Residue replacements in a nanobody directed at a Caldithrix periplasmic heavy metal sensor

An asparagine near the end of a helix marks the site addressed on the periplasmic heavy metal sensor of Caldithrix sp. Its polar amide sits among hydrophobic side chains, near another helix rich in lysine and arginine. All structures and outcomes described here are computed with a structural model and, although plausible, have not been checked by experiment.

Target sequence: MRISNSVLKHTGLCCTIILFTLVGTILGQPRRRTLPDSSEIGVMVDTLAANLTLSDSVKSKVNRVYFASFTELKKELGGNRDDFRAMRNIRREITEKREKDTMALLNDKQKKAFTKIIEKRHNQMRERMKERRRQF

Starting nanobody (VHH) sequence: QVQLQESGGGLVQAGGSLRLSCAASGSDISFSILGWYRQAPGKQRELVAAINIIDDAIYANSVKGRFTISRDNAANTVYLQMNSLKPEDTAVYYCNVKENFGFFVTGSYWGQGTQVTVSS

Here is the predicted structure of the unmutated complex.
Amino acid sequence: MRISNSVLKHTGLCCTIILFTLVGTILGQPRRRTLPDSSEIGVMVDTLAANLTLSDSVKSKVNRVYFASFTELKKELGGNRDDFRAMRNIRREITEKREKDTMALLNDKQKKAFTKIIEKRHNQMRERMKERRRQF
Amino acid sequence: QVQLQESGGGLVQAGGSLRLSCAASGSDISFSILGWYRQAPGKQRELVAAINIIDDAIYANSVKGRFTISRDNAANTVYLQMNSLKPEDTAVYYCNVKENFGFFVTGSYWGQGTQVTVSS
Repeated sequence: MRISNSVLKHTGLCCTIILFTLVGTILGQPRRRTLPDSSEIGVMVDTLAANLTLSDSVKSKVNRVYFASFTELKKELGGNRDDFRAMRNIRREITEKREKDTMALLNDKQKKAFTKIIEKRHNQMRERMKERRRQF
Repeated sequence: QVQLQESGGGLVQAGGSLRLSCAASGSDISFSILGWYRQAPGKQRELVAAINIIDDAIYANSVKGRFTISRDNAANTVYLQMNSLKPEDTAVYYCNVKENFGFFVTGSYWGQGTQVTVSS
């Protein structure tokens, strides 16, 4: 016999409380070139939902976008070992599509914040590459 | 280095008000989830209020309607306005900043705390 959770009616605020208390810290893992596993993708979506106050419906749709996107990326990179320029282009195209499809699910306030998150991440990855060059 | 300095605590009569401030340096709080927590003697630290990067706020049930979290990104400061204070609000209040790297929290930083004491 299953116990249903359908009685947990949430305002957006109640869902946000759960997400804030459940959002974990991913520490000690440097940004690697390897693709995230299923657990890491789930944490990415949970973190985004907390940052942007995604409703359960929107969060579910973003989750599907992210899993589909990384599944496609794993498939494409596994097949294109000999053409590094093509692989870079494929990664960029799949990443841009994921970002576009995610953006389409957001309201205007969330879109503005999501754009800033993407820009900050790109800047941070660029600074990490500079730091690695200094070490070598 | 992310550094947090709380201020604004003190002794206040029940029914009174206080405004806590947490000035941050070493991180741009506009990209952070910000929180206020409190710890009474002999109790675990508990969430009081949090605010995300689009300024949506959550509150513990015990403080809803009495406390308001806010941020000033230009001053790099988070606030807690505490009204209608009760003796059970007596605690050390801590500010928390969760710094992000893209979609991952890269650090969680705490201030040293500020004492709030509410007398009967």

Residues are numbered sequentially along each chain, not by an antibody scheme. The asparagine is target N51, which in the starting complex meets binder I33 in CDR1 and binder N52 and I53 in CDR2. Each design is made from the best design so far and compared with it.

1. The CDR3 replacement F103G lowers predicted affinity relative to the starting design. The phenylalanine lies against target M44, L48, F114 and I117, with a backbone hydrogen bond to T47. Glycine only grazes target V43, M44 and T47, and the pose shifts. In this setting the ring probably fills a hydrophobic patch that glycine cannot, and F103 stays.

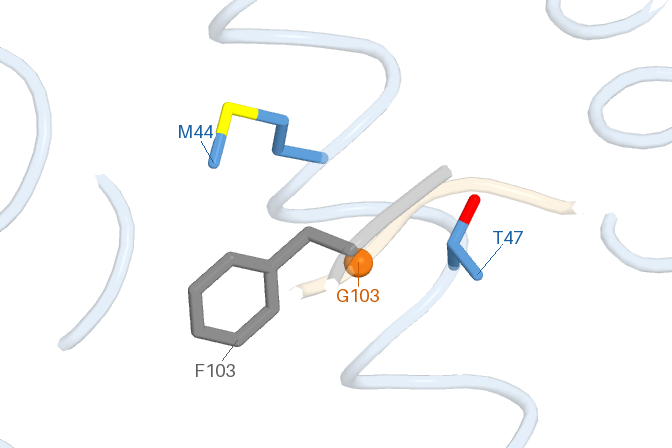
F103G near target M44 and T47, with the old side chain in gray, the new residue in orange and target residues in blue. In every panel, a dashed line is a polar contact in that particular model; the description keeps to bonds found in a majority of the models.

2. With I58T in CDR2, the design ranks about the same. Isoleucine rests on target T16 and F20, whereas the smaller, more polar threonine has no lasting contact in the shifted pose. Those hydrophobic contacts appear to contribute little. The replacement is not kept.

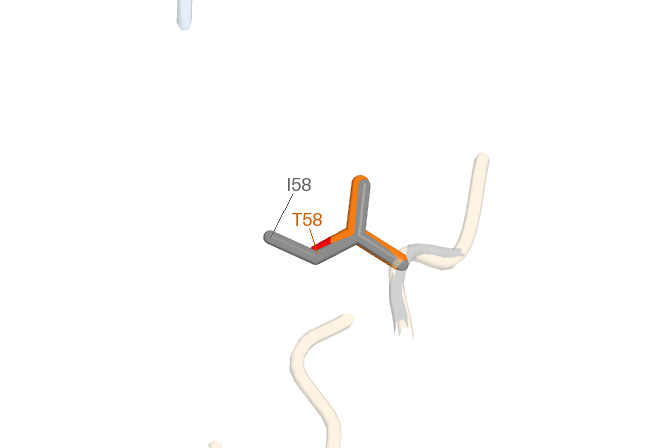
I58T, with no target residue close enough to be drawn.

3. Together, N100Q and G107F in CDR3 are predicted to weaken binding. Binder N100 brushes target T47, N51 and K120, and the longer glutamine settles against T47. Binder position 107 has no stable contact before or after. As the pose shifts, binder F103 loses target L48, F114 and I117, which may explain the decline, although neither replacement can be blamed separately. The starting design is retained.

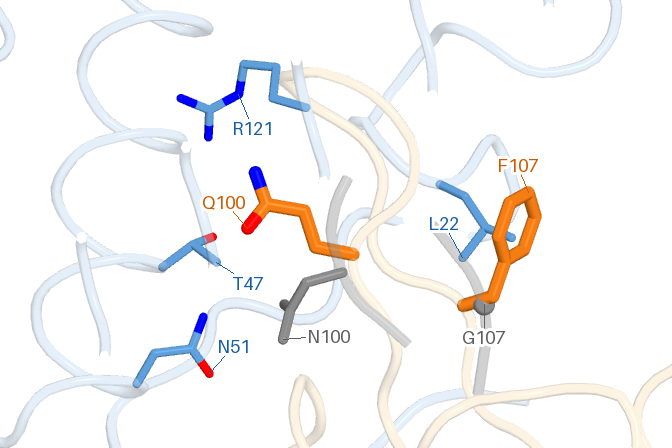
N100Q and G107F with target L22, T47, N51 and R121.

4. F101L in CDR3 is expected to enhance affinity. The phenylalanine leans on target Q124 and M125, while leucine only skims I117 and Q124. In the shifted pose, the backbone of binder G102 hydrogen-bonds to the backbone of target L48 and to N51. Binder F31 also reaches target I117, although binder I33 leaves target A50 and N51. The benefit thus seems indirect, with the smaller side chain letting the loop settle differently. This becomes the best design so far.

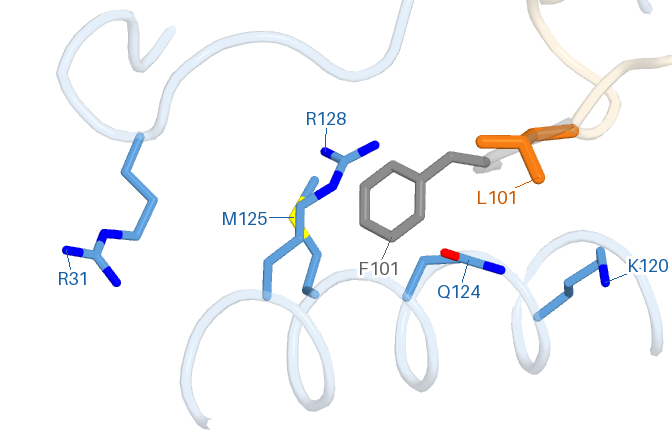
F101L with target R31, K120, Q124, M125 and R128.

5. Combining I53V in CDR2 with F103E in CDR3 leaves predicted affinity essentially unchanged. The shorter valine keeps target N51 but loses I117. Glutamate gives up the phenylalanine's contacts with target T47, L48 and I117, remains against M44 and Y66, and forms a hydrogen bond to Y66 and a salt bridge with R121. The pose shifts, and binder L101 also engages target R121. Polar gains may offset the lost hydrophobic contact. Neither replacement is carried forward.

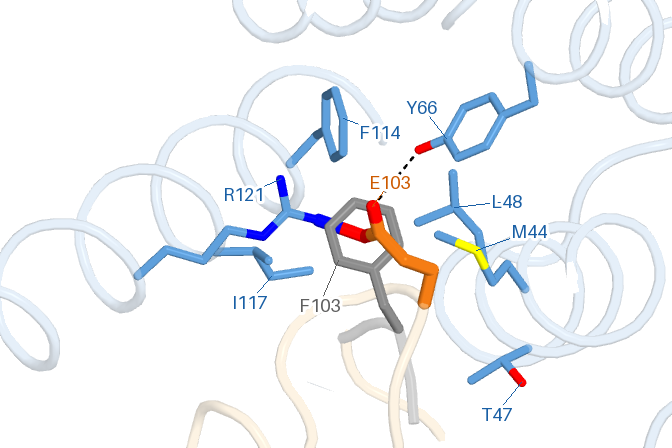
F103E among target M44, L48, Y66, I117 and R121.

6. A design carrying N52A in CDR2 and V105M in CDR3 is far less likely to bind, by the model. Binder N52 lies against target N51 and hydrogen-bonds to T53 and to the backbone of target A50 and N51. Binder V105 has only glancing contact with target V23, G24 and T25. The variant cannot be placed reliably, so its contacts are unknown. Loss of the amide's hydrogen bonds is a plausible cause, but the methionine could contribute, and both replacements are discarded.

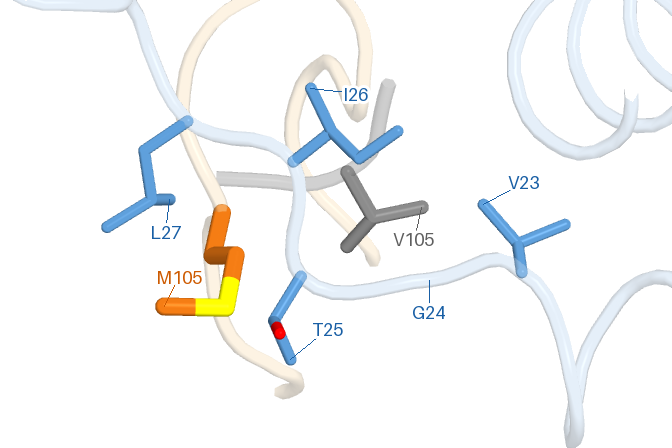
V105M laid onto the earlier pose, beside target V23 through L27.

7. Pairing N52A with I53V, both in CDR2, ranks far lower. Alanine cannot reproduce the side-chain hydrogen bonds to target A50, N51 and T53, and valine shortens a residue that touched target N51 and I117. The model again finds no dependable arrangement. Because I53V is tolerated alongside F103E in design 5, and N52A is shared with design 6, the alanine is the likelier cause. Design 4 remains the best design so far.

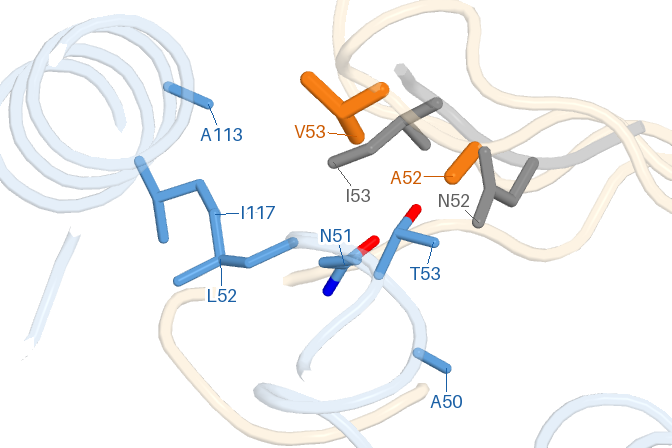
N52A and I53V with target A50, N51, L52, T53, A113 and I117.

8. F104G and T106I in CDR3 are predicted to strengthen binding. Both original residues rest on target L27. After a shift in pose, glycine lightly touches target I26, E40, V43 and M44, while isoleucine sits against T47, whose methyl group suits an aliphatic partner. Binder I33 regains target A50 and N51, and binder I53 reaches target A113, although the hydrogen bonds from binder N100 and G102 are lost. Closer seating of CDR1 and CDR2 may account for the gain, which belongs to the pair. This is now the best design so far.

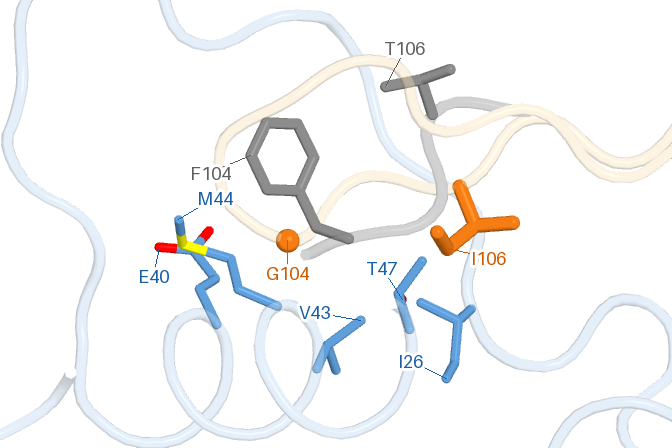
F104G and T106I with target I26, E40, V43, M44 and T47.

9. With N52M alone in CDR2, predicted affinity is far lower. Methionine offers hydrophobic bulk but no amide to bond with target T53 or the backbone of target A50 and N51, and the variant's placement is uncertain. Backbone groups near a helix end often need hydrogen-bond partners. Taken with the alanine designs, this suggests that binder N52 anchors the complex by supplying them. The asparagine stays.

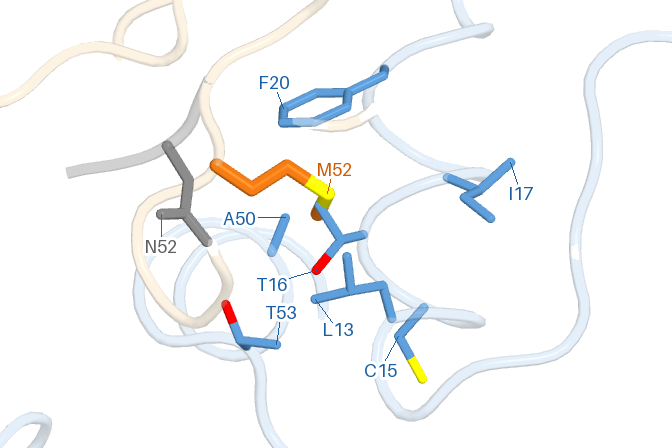
N52M laid onto the earlier pose, with target residues including T16, F20, A50 and T53.

10. The CDR3 replacements G104D and S108M are expected to reduce affinity sharply. Binder G104 grazes target I26, E40, V43 and M44, and binder S108 grazes target L27. Neither new residue holds a contact, and the nanobody adopts a different pose. Aspartate might be repelled by target E40 or restrict the loop, but such light contacts do not by themselves explain so large a loss. Neither is kept.

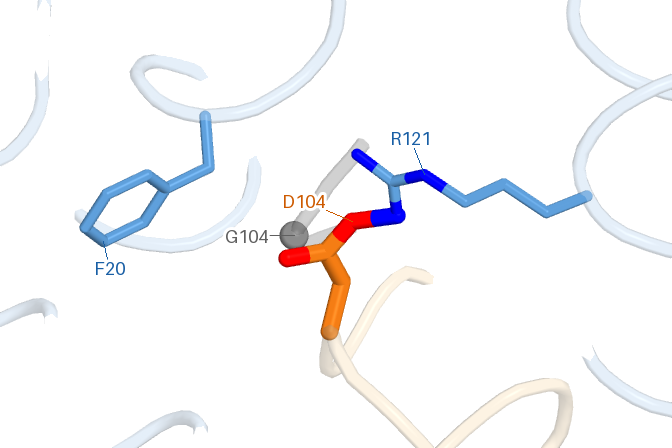
G104D with target F20 and R121.

11. With binder A50L in CDR2 and I106G in CDR3, the design ranks far lower. The alanine contacts target F20, whereas leucine meets target T11 in a shifted pose. Glycine loses the isoleucine's contact with target T47. Binder F31, I33 and I58 part from target I117, F20 and L13, respectively, while binder L101 gains target K120. Added bulk in CDR2, lost support at T47, or both may be responsible. Design 8 is retained.

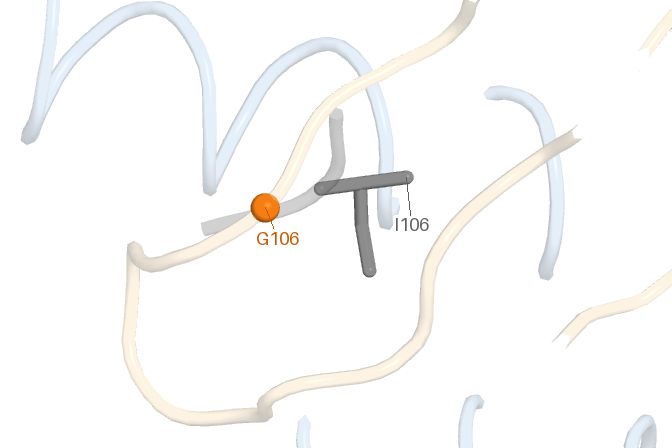
I106G, with no target residue near enough to be shown.

12. I33M in CDR1 makes no appreciable difference to predicted affinity. Methionine preserves the isoleucine's contacts with target F20, A50 and N51 and extends to L19. Either hydrophobic side chain seems adequate, and the added reach may be offset by the cost of ordering a more flexible residue. The isoleucine is kept.

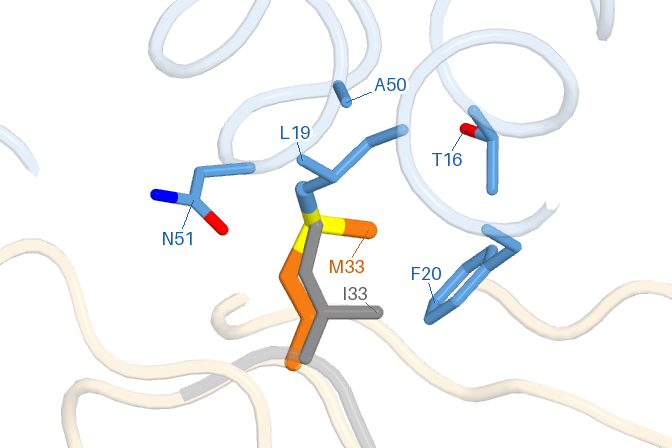
I33M with target T16, L19, F20, A50 and N51.

13. G104F with V105L in CDR3 makes the nanobody less likely to bind, by the model. Binder position 104 leaves the neighbourhood of target E40 and M44, and the restored ring only skims target R31, R33, M125 and R128. Leucine meets target R121 and Q124, where valine had no steady partner, and binder F103 gains target M44. These added contacts do not explain the decline, though the shifted pose may suit the loop less well. Both replacements are dropped.

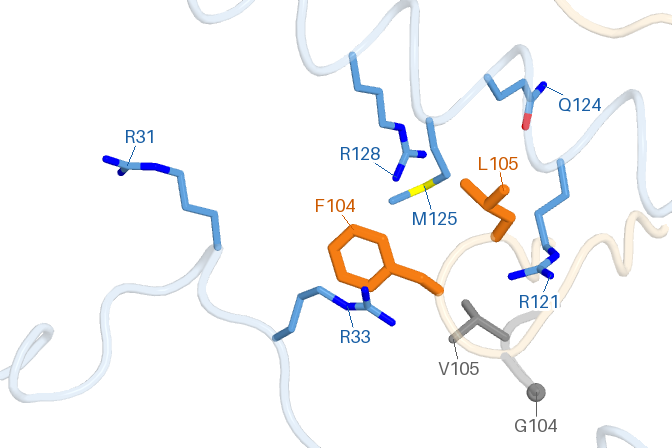
G104F and V105L with target R31, R33, R121, Q124, M125 and R128.

14. With F31L in CDR1 and N100D in CDR3, predicted affinity is higher. Leucine keeps the phenylalanine's contacts with target K116 and K120 but not I117. Aspartate stays against target T47, as asparagine did, and adds a salt bridge and a backbone hydrogen bond to R121. In the shifted pose, binder E99 pairs with target K120, while binder D56 loses its salt bridge to target K109. Better charge matching along the basic helix is a likely reason, although neither replacement is tested alone. This becomes the best design so far.

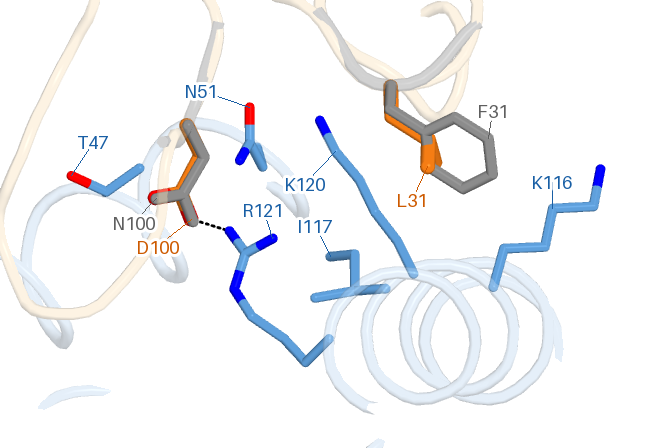
F31L and N100D with target T47, N51, K116, I117, K120 and R121.

15. F103G in CDR3, now made in design 14, ranks about the same. Here the ring lies on target P36 and M44, and glycine retains faint contact with those residues and E40 as the pose shifts. Unlike in design 1, the ring being removed does not engage target L48, F114 or I117, which probably explains why it matters less. The replacement is not adopted.

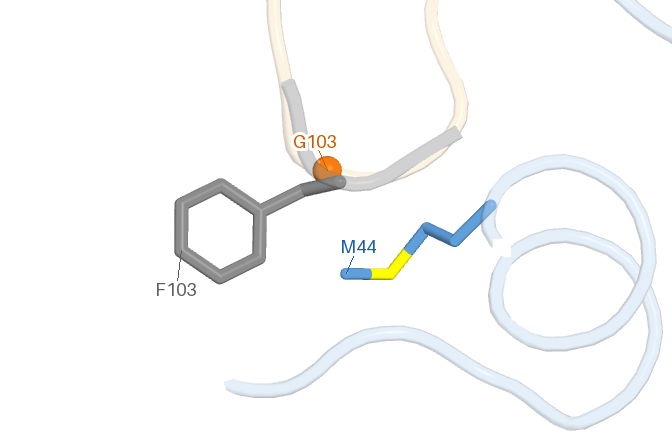
F103G beside target M44.

Design 14 is the best overall. It carries F31L, N100D, F101L, F104G and T106I, ranks far higher than the starting design, and has a confidently predicted interface.

Final sequence: QVQLQESGGGLVQAGGSLRLSCAASGSDISLSILGWYRQAPGKQRELVAAINIIDDAIYANSVKGRFTISRDNAANTVYLQMNSLKPEDTAVYYCNVKEDLGFGVIGSYWGQGTQVTVSS

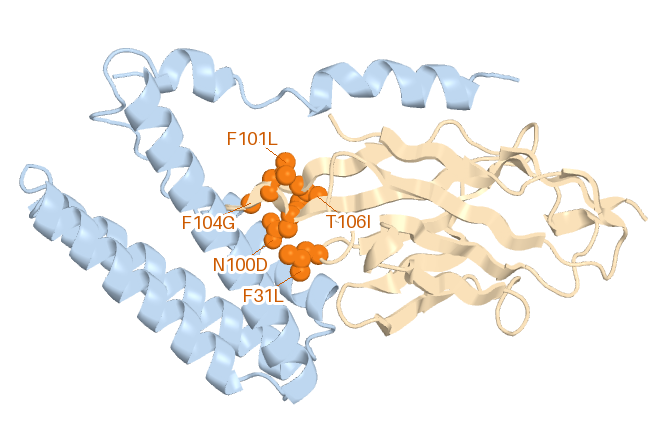
The final complex, with the target in pale blue, the binder in pale orange and side chains that differ from the start as orange spheres.

The predictions favor a binder that keeps asparagine at position 52, hydrogen-bonded to target T53 and the backbone of target A50 and N51. Hydrophobic residues at binder positions 33, 53 and 54 surround it, covering target A50, N51, L52, A113 and I117, while binder D56 also bonds to T53. Methionine serves as well as isoleucine at 33, and positions 54 and 56 are untested. Along the target's basic helix, the favored arrangement places binder L31 against target K116 and K120, with acidic binder residues at 99 and 100 facing target K120 and R121.

Elsewhere in CDR3, the model prefers leucine to phenylalanine at 101, and glycine at 104 together with an isoleucine at 106 that rests on target T47. A ring at binder position 103 helps in the starting pose but appears dispensable in the final one. The predictions argue against alanine or methionine at 52 and, on the evidence of paired replacements only, against aspartate or phenylalanine at 104, or enlarging binder position 50 while removing the side chain at 106.